A site that mixes charged and apolar side chains poses a problem of compensation: a binder must cover the apolar surface while finding partners for the polar groups it takes out of water. The target here, a thermonuclease family protein from Acetobacteraceae, presents such a site, with arginines set among valine, leucine and isoleucine on strands and adjoining loops. The binder is a nanobody, and residues are numbered sequentially along each chain rather than by an antibody scheme. All structures and outcomes below come from computation, and no affinity is measured.

The target sequence is: MPPFLRGSLLGLAGLLLATALSAEELKGRVVGITDGDTLTLLTRDLQQKKVRLADIDTPERGQPYGRKARQALADLAYRKQVAVIVEDTDRYGRAIGQVYAGERKLNLDMVRRGAAWVDRRYTDDPALVRAQAEARAAKRGLWALPEADRTPPWEWRRQPAAERRREASPPRQRRPPARVPAPG

The starting nanobody is: QVQLVETGGGLVQAGGSLRLSCVASGGTLRIVAAGWFRQAPGKERDFVAGIDLDDGSKYYQDSVKGRFTISRDNAKNTVYLQMNSLKPEDTAVYYCKAVVSTGFIIPDLIDVWGRGTLVTVSS

A model of the two together, with the target as the first chain:
Amino acid sequence: MPPFLRGSLLGLAGLLLATALSAEELKGRVVGITDGDTLTLLTRDLQQKKVRLADIDTPERGQPYGRKARQALADLAYRKQVAVIVEDTDRYGRAIGQVYAGERKLNLDMVRRGAAWVDRRYTDDPALVRAQAEARAAKRGLWALPEADRTPPWEWRRQPAAERRREASPPRQRRPPARVPAPG
Amino acid sequence: QVQLVETGGGLVQAGGSLRLSCVASGGTLRIVAAGWFRQAPGKERDFVAGIDLDDGSKYYQDSVKGRFTISRDNAKNTVYLQMNSLKPEDTAVYYCKAVVSTGFIIPDLIDVWGRGTLVTVSS
């Protein structure tokens, strides 16, 4: 049994985890849900903190599945005590982080439900990638939508407003005459 | 709009007690949390005590634990701060704060502050 594997691995892993965990942590009750990846935390000293769930991106309010993504986050988080491991602060003052209700990582749960896209521009986390693949294969949440309605939110935000309206408003057009098979 | 009025401040000798009251009035809005902050001359406003109105949890600054007690009366829309064993360093203007939700589903939260009540603790 090589002795270096026991000592070196524990030392390096422990030091890195301690450094990450010594970054900012927020604790409080979720008192608001803005959209599927943004919530408001009320800290124990009565400060309101906006929190953006890291590594994921959810459909926008006007985008297909946007309201359902918001509801999915509300089902998971609203009124619950959570801990946020803060990784960054954006230019609007939102804490960007990993959000936990007990042992459950809500960033991951949103992806598992098909309520969020993994944002591969910022993460290669294997658990998120697997959860998205599983949600897609099972046609959960947004993955049950027609492919034309599954635009990533970062692409949706870059489209012209006219194109966004077409995608956000389901067509009410007449069906073409059916080519449904004749009798038999 | 929600308005908050604090009462109960005054002059007290060290070791004495005061009870502050904060009465909320106006609107049909929901208060989700309430608490007390204090500001000594030349200092920033500091948290003293708070109550989460969803689960009833109470939180205190370390320097007041065991001496101060926050409570509420829902029927009167009132939050109380019982301050016992007062010390000269408790001298400050005490402000009531309420965190108010403006809707069921939309997380539009506002902070509402009272005008403050002066507490002076003499030695």

In the starting model, Asp52 and Asp54 of the binder's CDR2 form salt bridges with target Arg29, Asp54 also pairs with target Arg79, and Tyr59 rests on target Arg44. Framework residues Phe37 and Phe47 cover target Leu46, whose backbone forms a hydrogen bond with Lys97 of CDR3. Further along CDR3, Val99 meets target Leu42, Leu109 lies against target Val31 and Gln48, and Asp111 hydrogen-bonds to that glutamine. Each trial is compared with the parent sequence, the best design up to that point.

It would seem from the prediction that Ile105Asp leaves affinity for the target where it was. Neither side chain at this CDR3 position holds a lasting target contact, and although the backbone of binder Ile106 gains a hydrogen bond to target Arg70, the parent sequence is retained.

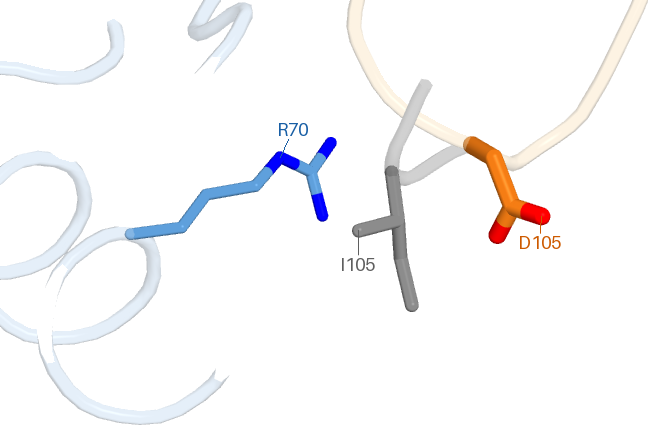
Ile105Asp is shown with target Arg70, with the old side chain in gray, the new one in orange and the target residue in blue. Only one of the repeated predictions is pictured each time, with dashes for its possible hydrogen bonds; the text counts only contacts that most of the models share.

Arg30Trp/Asp54Glu/Ile105Asp in the binder is expected to leave affinity intact. Binder positions 30, in CDR1, and 105 have no settled partner before or after. The longer Glu54 keeps the salt bridge to target Arg79 but gives up both packing and pairing with Arg29, at no evident net cost. The substitutions are set aside.

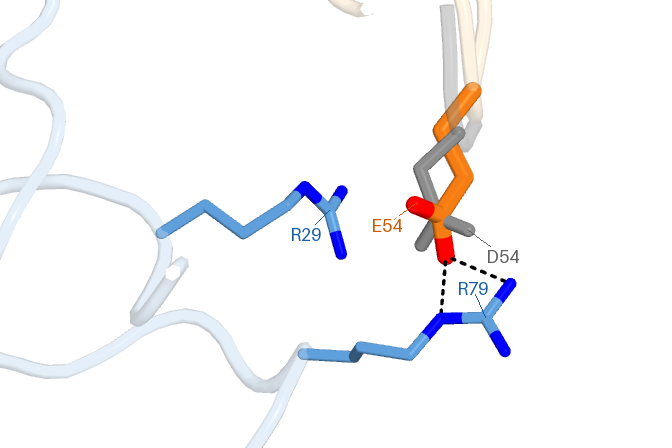
Asp54Glu is shown with target Arg29 and Arg79.

Built from the same parent sequence, the Arg30Gln/Tyr59His variant is predicted to be neither the stronger nor the weaker binder, and is not kept. Gln30 finds no regular partner, while His59 lies on target Arg44 as the tyrosine does, suggesting that a smaller flat ring can serve there.

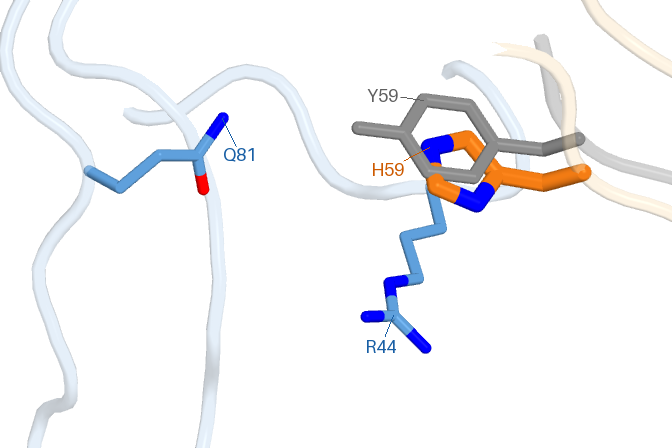
Tyr59His is shown with target Arg44 and Gln81.

The Arg30Asn/Phe104Ile/Ile105Val variant brings no gain and no loss in computed binding. None of these CDR1 and CDR3 residues engages the target consistently in either form, which plausibly explains the tolerance, and the parent sequence stands.

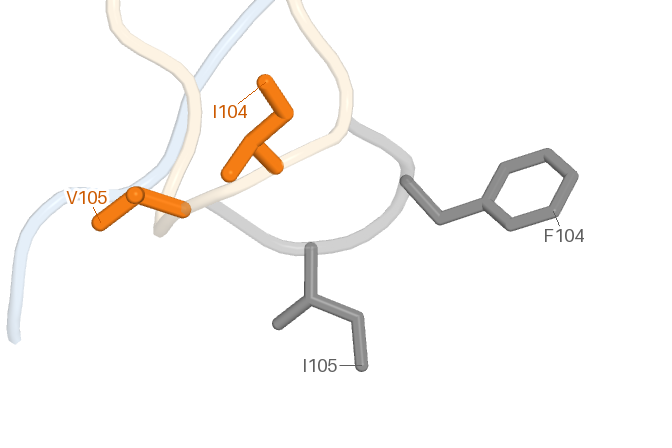
Phe104Ile and Ile105Val are shown with the old binder laid onto the new pose, with no target residue near enough to draw.

Following Arg30Lys/Ala34Asn, the modelled complex shows unchanged binding. Lys30 preserves the charge without acquiring a partner, and Asn34, also in CDR1, only grazes target Leu46, as the alanine does. Neither is carried forward.

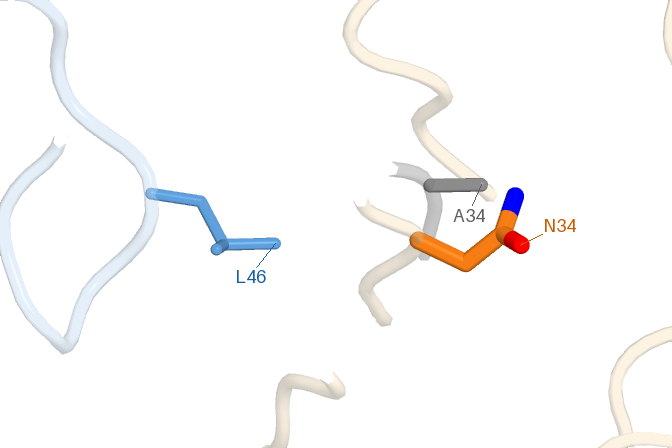
Ala34Asn is shown with target Leu46.

In the presence of Asp54Glu/Lys58Thr, predicted binding appears unaffected, and the parent sequence remains. Binder Glu54 again pairs with target Arg79 alone, although here it still rests against Arg29; position 58 of CDR2 has no persistent contact either way. The salt bridge from position 54 to target Arg29 thus seems dispensable in this setting.

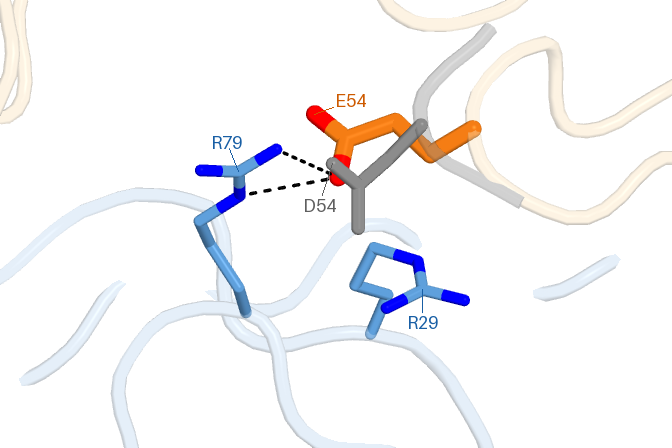
Asp54Glu is shown beside target Arg29 and Arg79.

It would seem that Asp55Thr leaves predicted affinity higher, and this variant becomes the parent sequence. The CDR2 aspartate only brushes target Arg29 and Gln81, whereas threonine settles against Arg29. The pose shifts: binder Val99 gains contact with target Gln48, while binder Asp54 loses its packing on Arg29 and its salt bridge to Arg79. With two carboxylates already near Arg29, a neutral, branched side chain may be more useful than a third acid that is costly to desolvate.

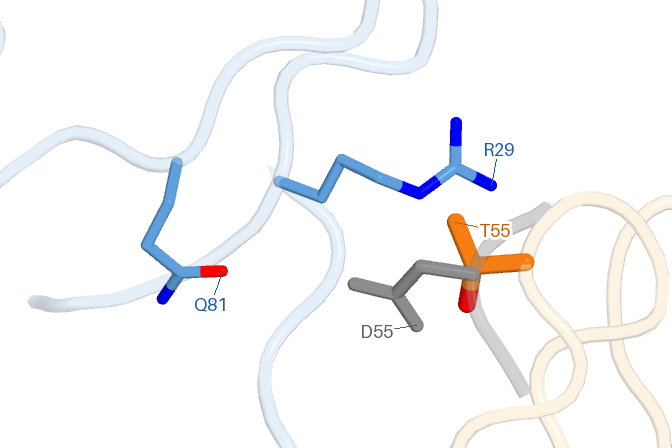
Asp55Thr is shown with target Arg29 and Gln81.

Ile106Arg in CDR3 is expected to leave affinity much as it is, and is not adopted. The isoleucine lies against target Arg61 and Arg70, whereas the arginine loses this packing and brings a positive charge close to Arg61. The contacts do not explain why this goes unpenalized.

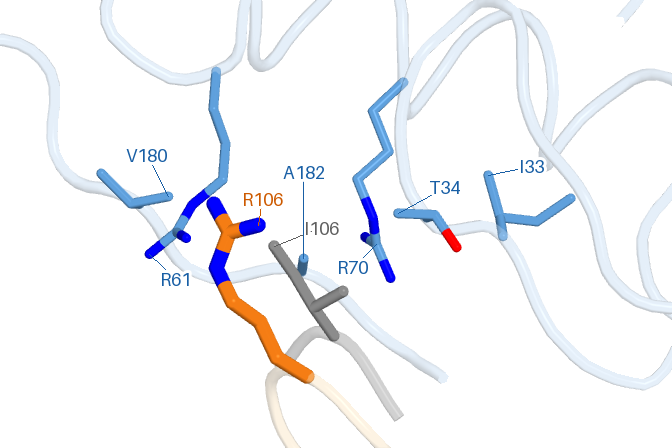
Ile106Arg is shown with target residues including Ile33, Thr34, Arg61 and Arg70.

The Leu109Met variant is modelled as neither stronger nor weaker than the parent sequence, which stays in place. As the pose shifts, the flexible methionine keeps the leucine's contact with target Val31 and adds packing and a backbone hydrogen bond to Gln48. Added contacts evidently need not improve a prediction.

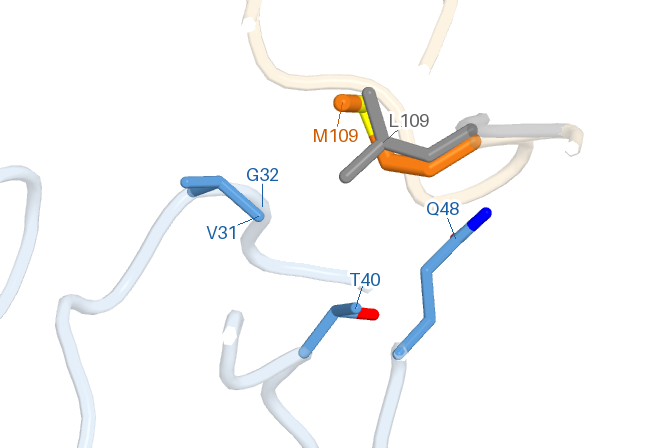
Leu109Met is shown with target Val31, Gly32, Thr40 and Gln48.

The Thr28Gly/Pro107Gly/Leu109Val variant is predicted to bind better and becomes the parent sequence. Position 28 of CDR1 has no stable contact before or after. In CDR3, Pro107 skims only target Arg70, while Gly107 also comes lightly against the target strand from Val31 to Ile33. Binder Val109 adds target Gln48 to the Val31 contact, and the backbone of binder Ile106 gains a hydrogen bond to target Arg70. Removing the proline ring and shortening the leucine may let the loop approach the strand, but the trial isolates no single substitution.

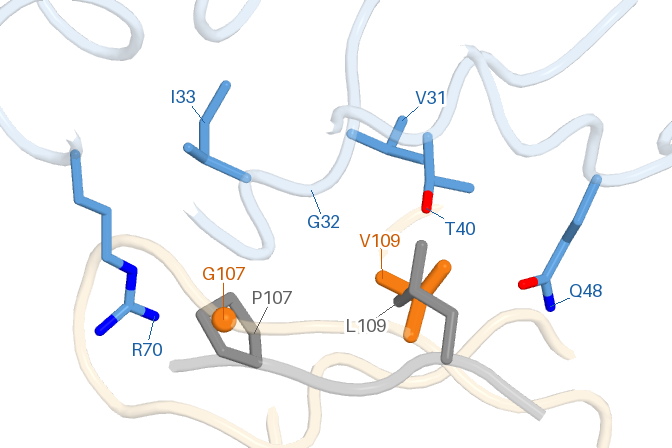
Pro107Gly and Leu109Val are shown with target Val31, Gly32, Ile33, Thr40, Gln48 and Arg70.

Following Leu29Tyr/Lys58Thr/Val109Ile, the complex shows unchanged computed binding, and the variant is passed over. Binder positions 29 and 58 make no sustained contact, and Ile109 covers target Val31 and Gln48 as valine does. Binder Ile106 exchanges its backbone hydrogen bond to target Arg70 for packing on Ile33, perhaps an even trade.

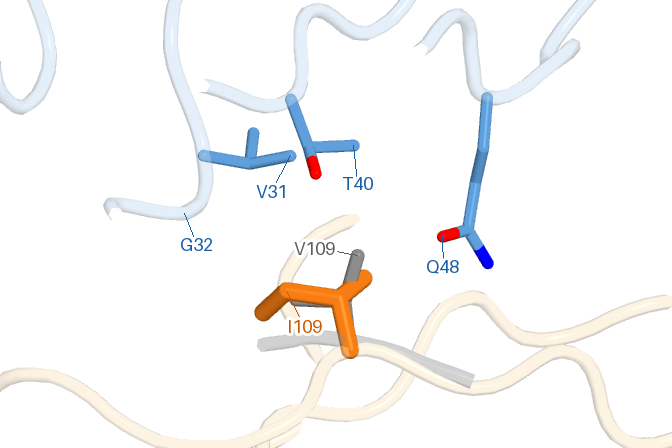
Val109Ile is shown with target Val31, Gly32, Thr40 and Gln48.

In the presence of Ala34Thr/Ser101Val, modelled binding appears unaffected. Binder Thr34, like alanine, scarcely reaches target Leu46, and Val101 of CDR3 gains only glancing contact with target Val31 and Tyr78, probably burying too little surface to matter. The parent sequence is unchanged.

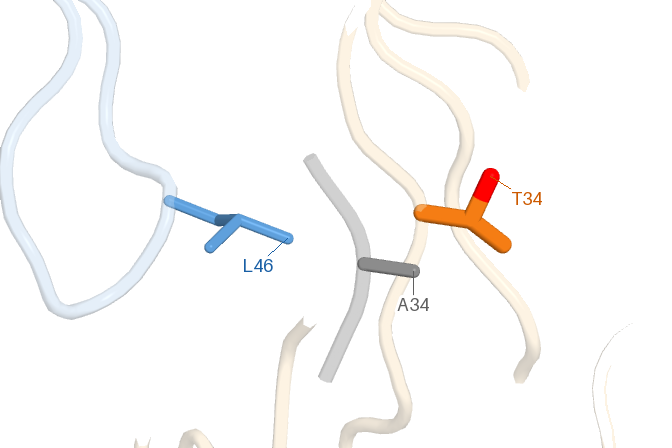
Ala34Thr is shown with target Leu46.

It would seem that Gly35Asp/Asp54Gln/Tyr59Ala leaves predicted affinity far lower, and the variant is discarded. It cannot be placed reliably on the target, so any explanation rests on the parent's contacts. Binder Asp35 would put a charge near the apolar target Leu46, Gln54 cannot form the salt bridge with target Arg29, and Ala59 lacks the ring that lies on target Arg44. Any or all of these could be responsible.

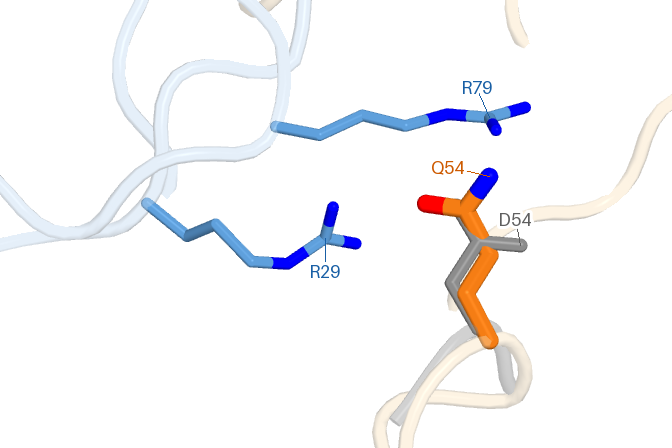
Asp54Gln is shown with target Arg29 and Arg79, with the variant laid onto the earlier design's pose.

Gly107Asp/Val109Ile is expected to leave affinity intact, and is not taken up. Binder Asp107 rests on target Thr34 in place of the glycine's faint contacts, while Ile109 keeps target Val31 and Gln48 and adds a backbone hydrogen bond to the latter. Position 107 therefore does not seem to require glycine specifically.

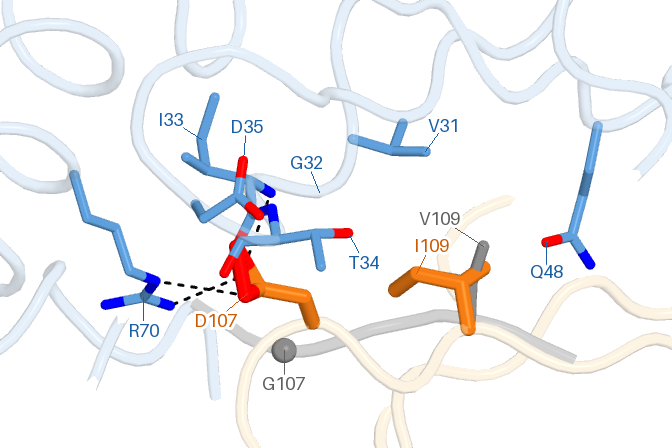
Gly107Asp and Val109Ile are shown with target Val31 to Asp35, Gln48 and Arg70, with the old binder laid onto the new pose.

Built from the parent sequence, the Val99Tyr/Asp111Ser variant is predicted to be the weaker binder and is dropped. Val99 is by now only marginally in contact with target Leu42 and Gln48; tyrosine presses on both and on Leu46, and hydrogen-bonds to the Leu46 backbone. Binder Gly107 also gains a main-chain hydrogen bond with target Ile33. However, binder Lys97 loses its own bond to Leu46, the short Ser111 loses the hydrogen bond to Gln48, and binder Val109 no longer packs against that glutamine. The new contacts seem not to repay this disruption, though the two substitutions cannot be separated.

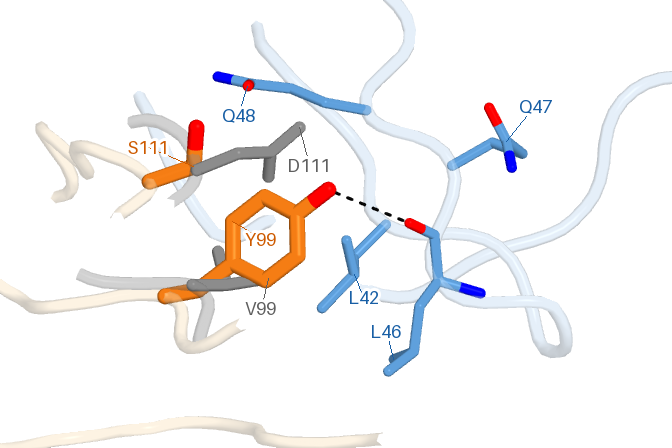
Val99Tyr and Asp111Ser are shown with target Leu42, Leu46, Gln47 and Gln48.

The Ala34Thr/Gly35Leu variant is computed to bind better and is kept. In CDR1, Thr34 loses the alanine's slight contact with target Leu46, and Leu35, like glycine, only grazes it, so direct contacts do not explain the gain. The pose shifts, however: binder Phe37 and Phe47 release the target's Asp45–Leu46 loop, binder Tyr59 takes it up, and binder Ile106 gains packing on target Ile33. Added bulk may favor this reseating. Ala34Thr makes no apparent difference when paired with Ser101Val, but Gly35Leu is never tested alone, so the result belongs to the pair.

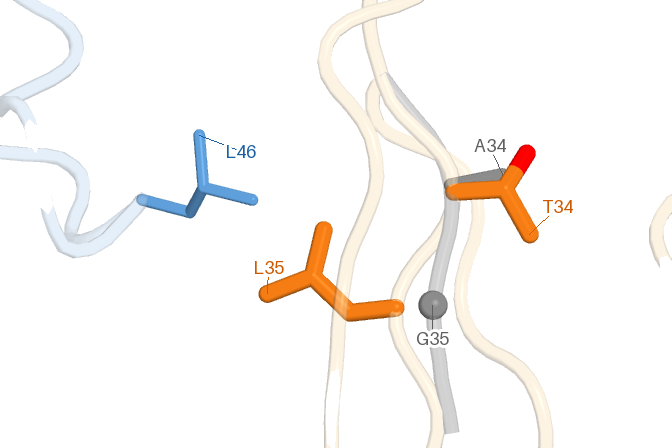
Ala34Thr and Gly35Leu are shown with target Leu46, with the old binder laid onto the new pose.

This variant is the best design overall, carrying Thr28Gly/Ala34Thr/Gly35Leu/Asp55Thr/Pro107Gly/Leu109Val. It is predicted to bind far better than the starting nanobody, and its interface is modelled with confidence.

Its sequence is: QVQLVETGGGLVQAGGSLRLSCVASGGGLRIVATLWFRQAPGKERDFVAGIDLDTGSKYYQDSVKGRFTISRDNAKNTVYLQMNSLKPEDTAVYYCKAVVSTGFIIGDVIDVWGRGTLVTVSS

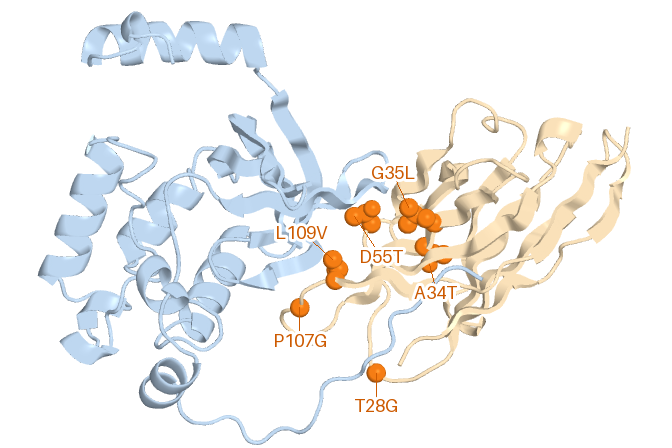
The whole final complex is shown with the target in pale blue, the binder in pale orange and the side chains that differ from the start as orange spheres.

The predictions favor a CDR2 that surrounds target Arg29 with acids at positions 52 and 54 and a neutral threonine at 55, while a ring at 59 covers target Asp45 and Leu46, in the pose adopted with binder Thr34 and Leu35. Along the target's strands they favor branched aliphatic side chains: binder Val32 on Val31, Val109 on Val31 and Thr40, Val99 on Gln48, and Ile106 between Ile33 and the helical Ala74. Hydrogen bonds complete this surface, from the binder's Gly107 backbone to that of target Ile33, from Asp108 to target Thr34, and from Asp111 to target Gln48.

The substitutions tried at binder positions 30, 58, 104 and 105 offer no predicted gain, although Arg30 ends up near the like charge of target Arg79. The predictions disfavor an acid at binder position 35 combined with loss of the charge at 54 and the ring at 59, and likewise a bulky aromatic at 99 combined with loss of the carboxylate at 111.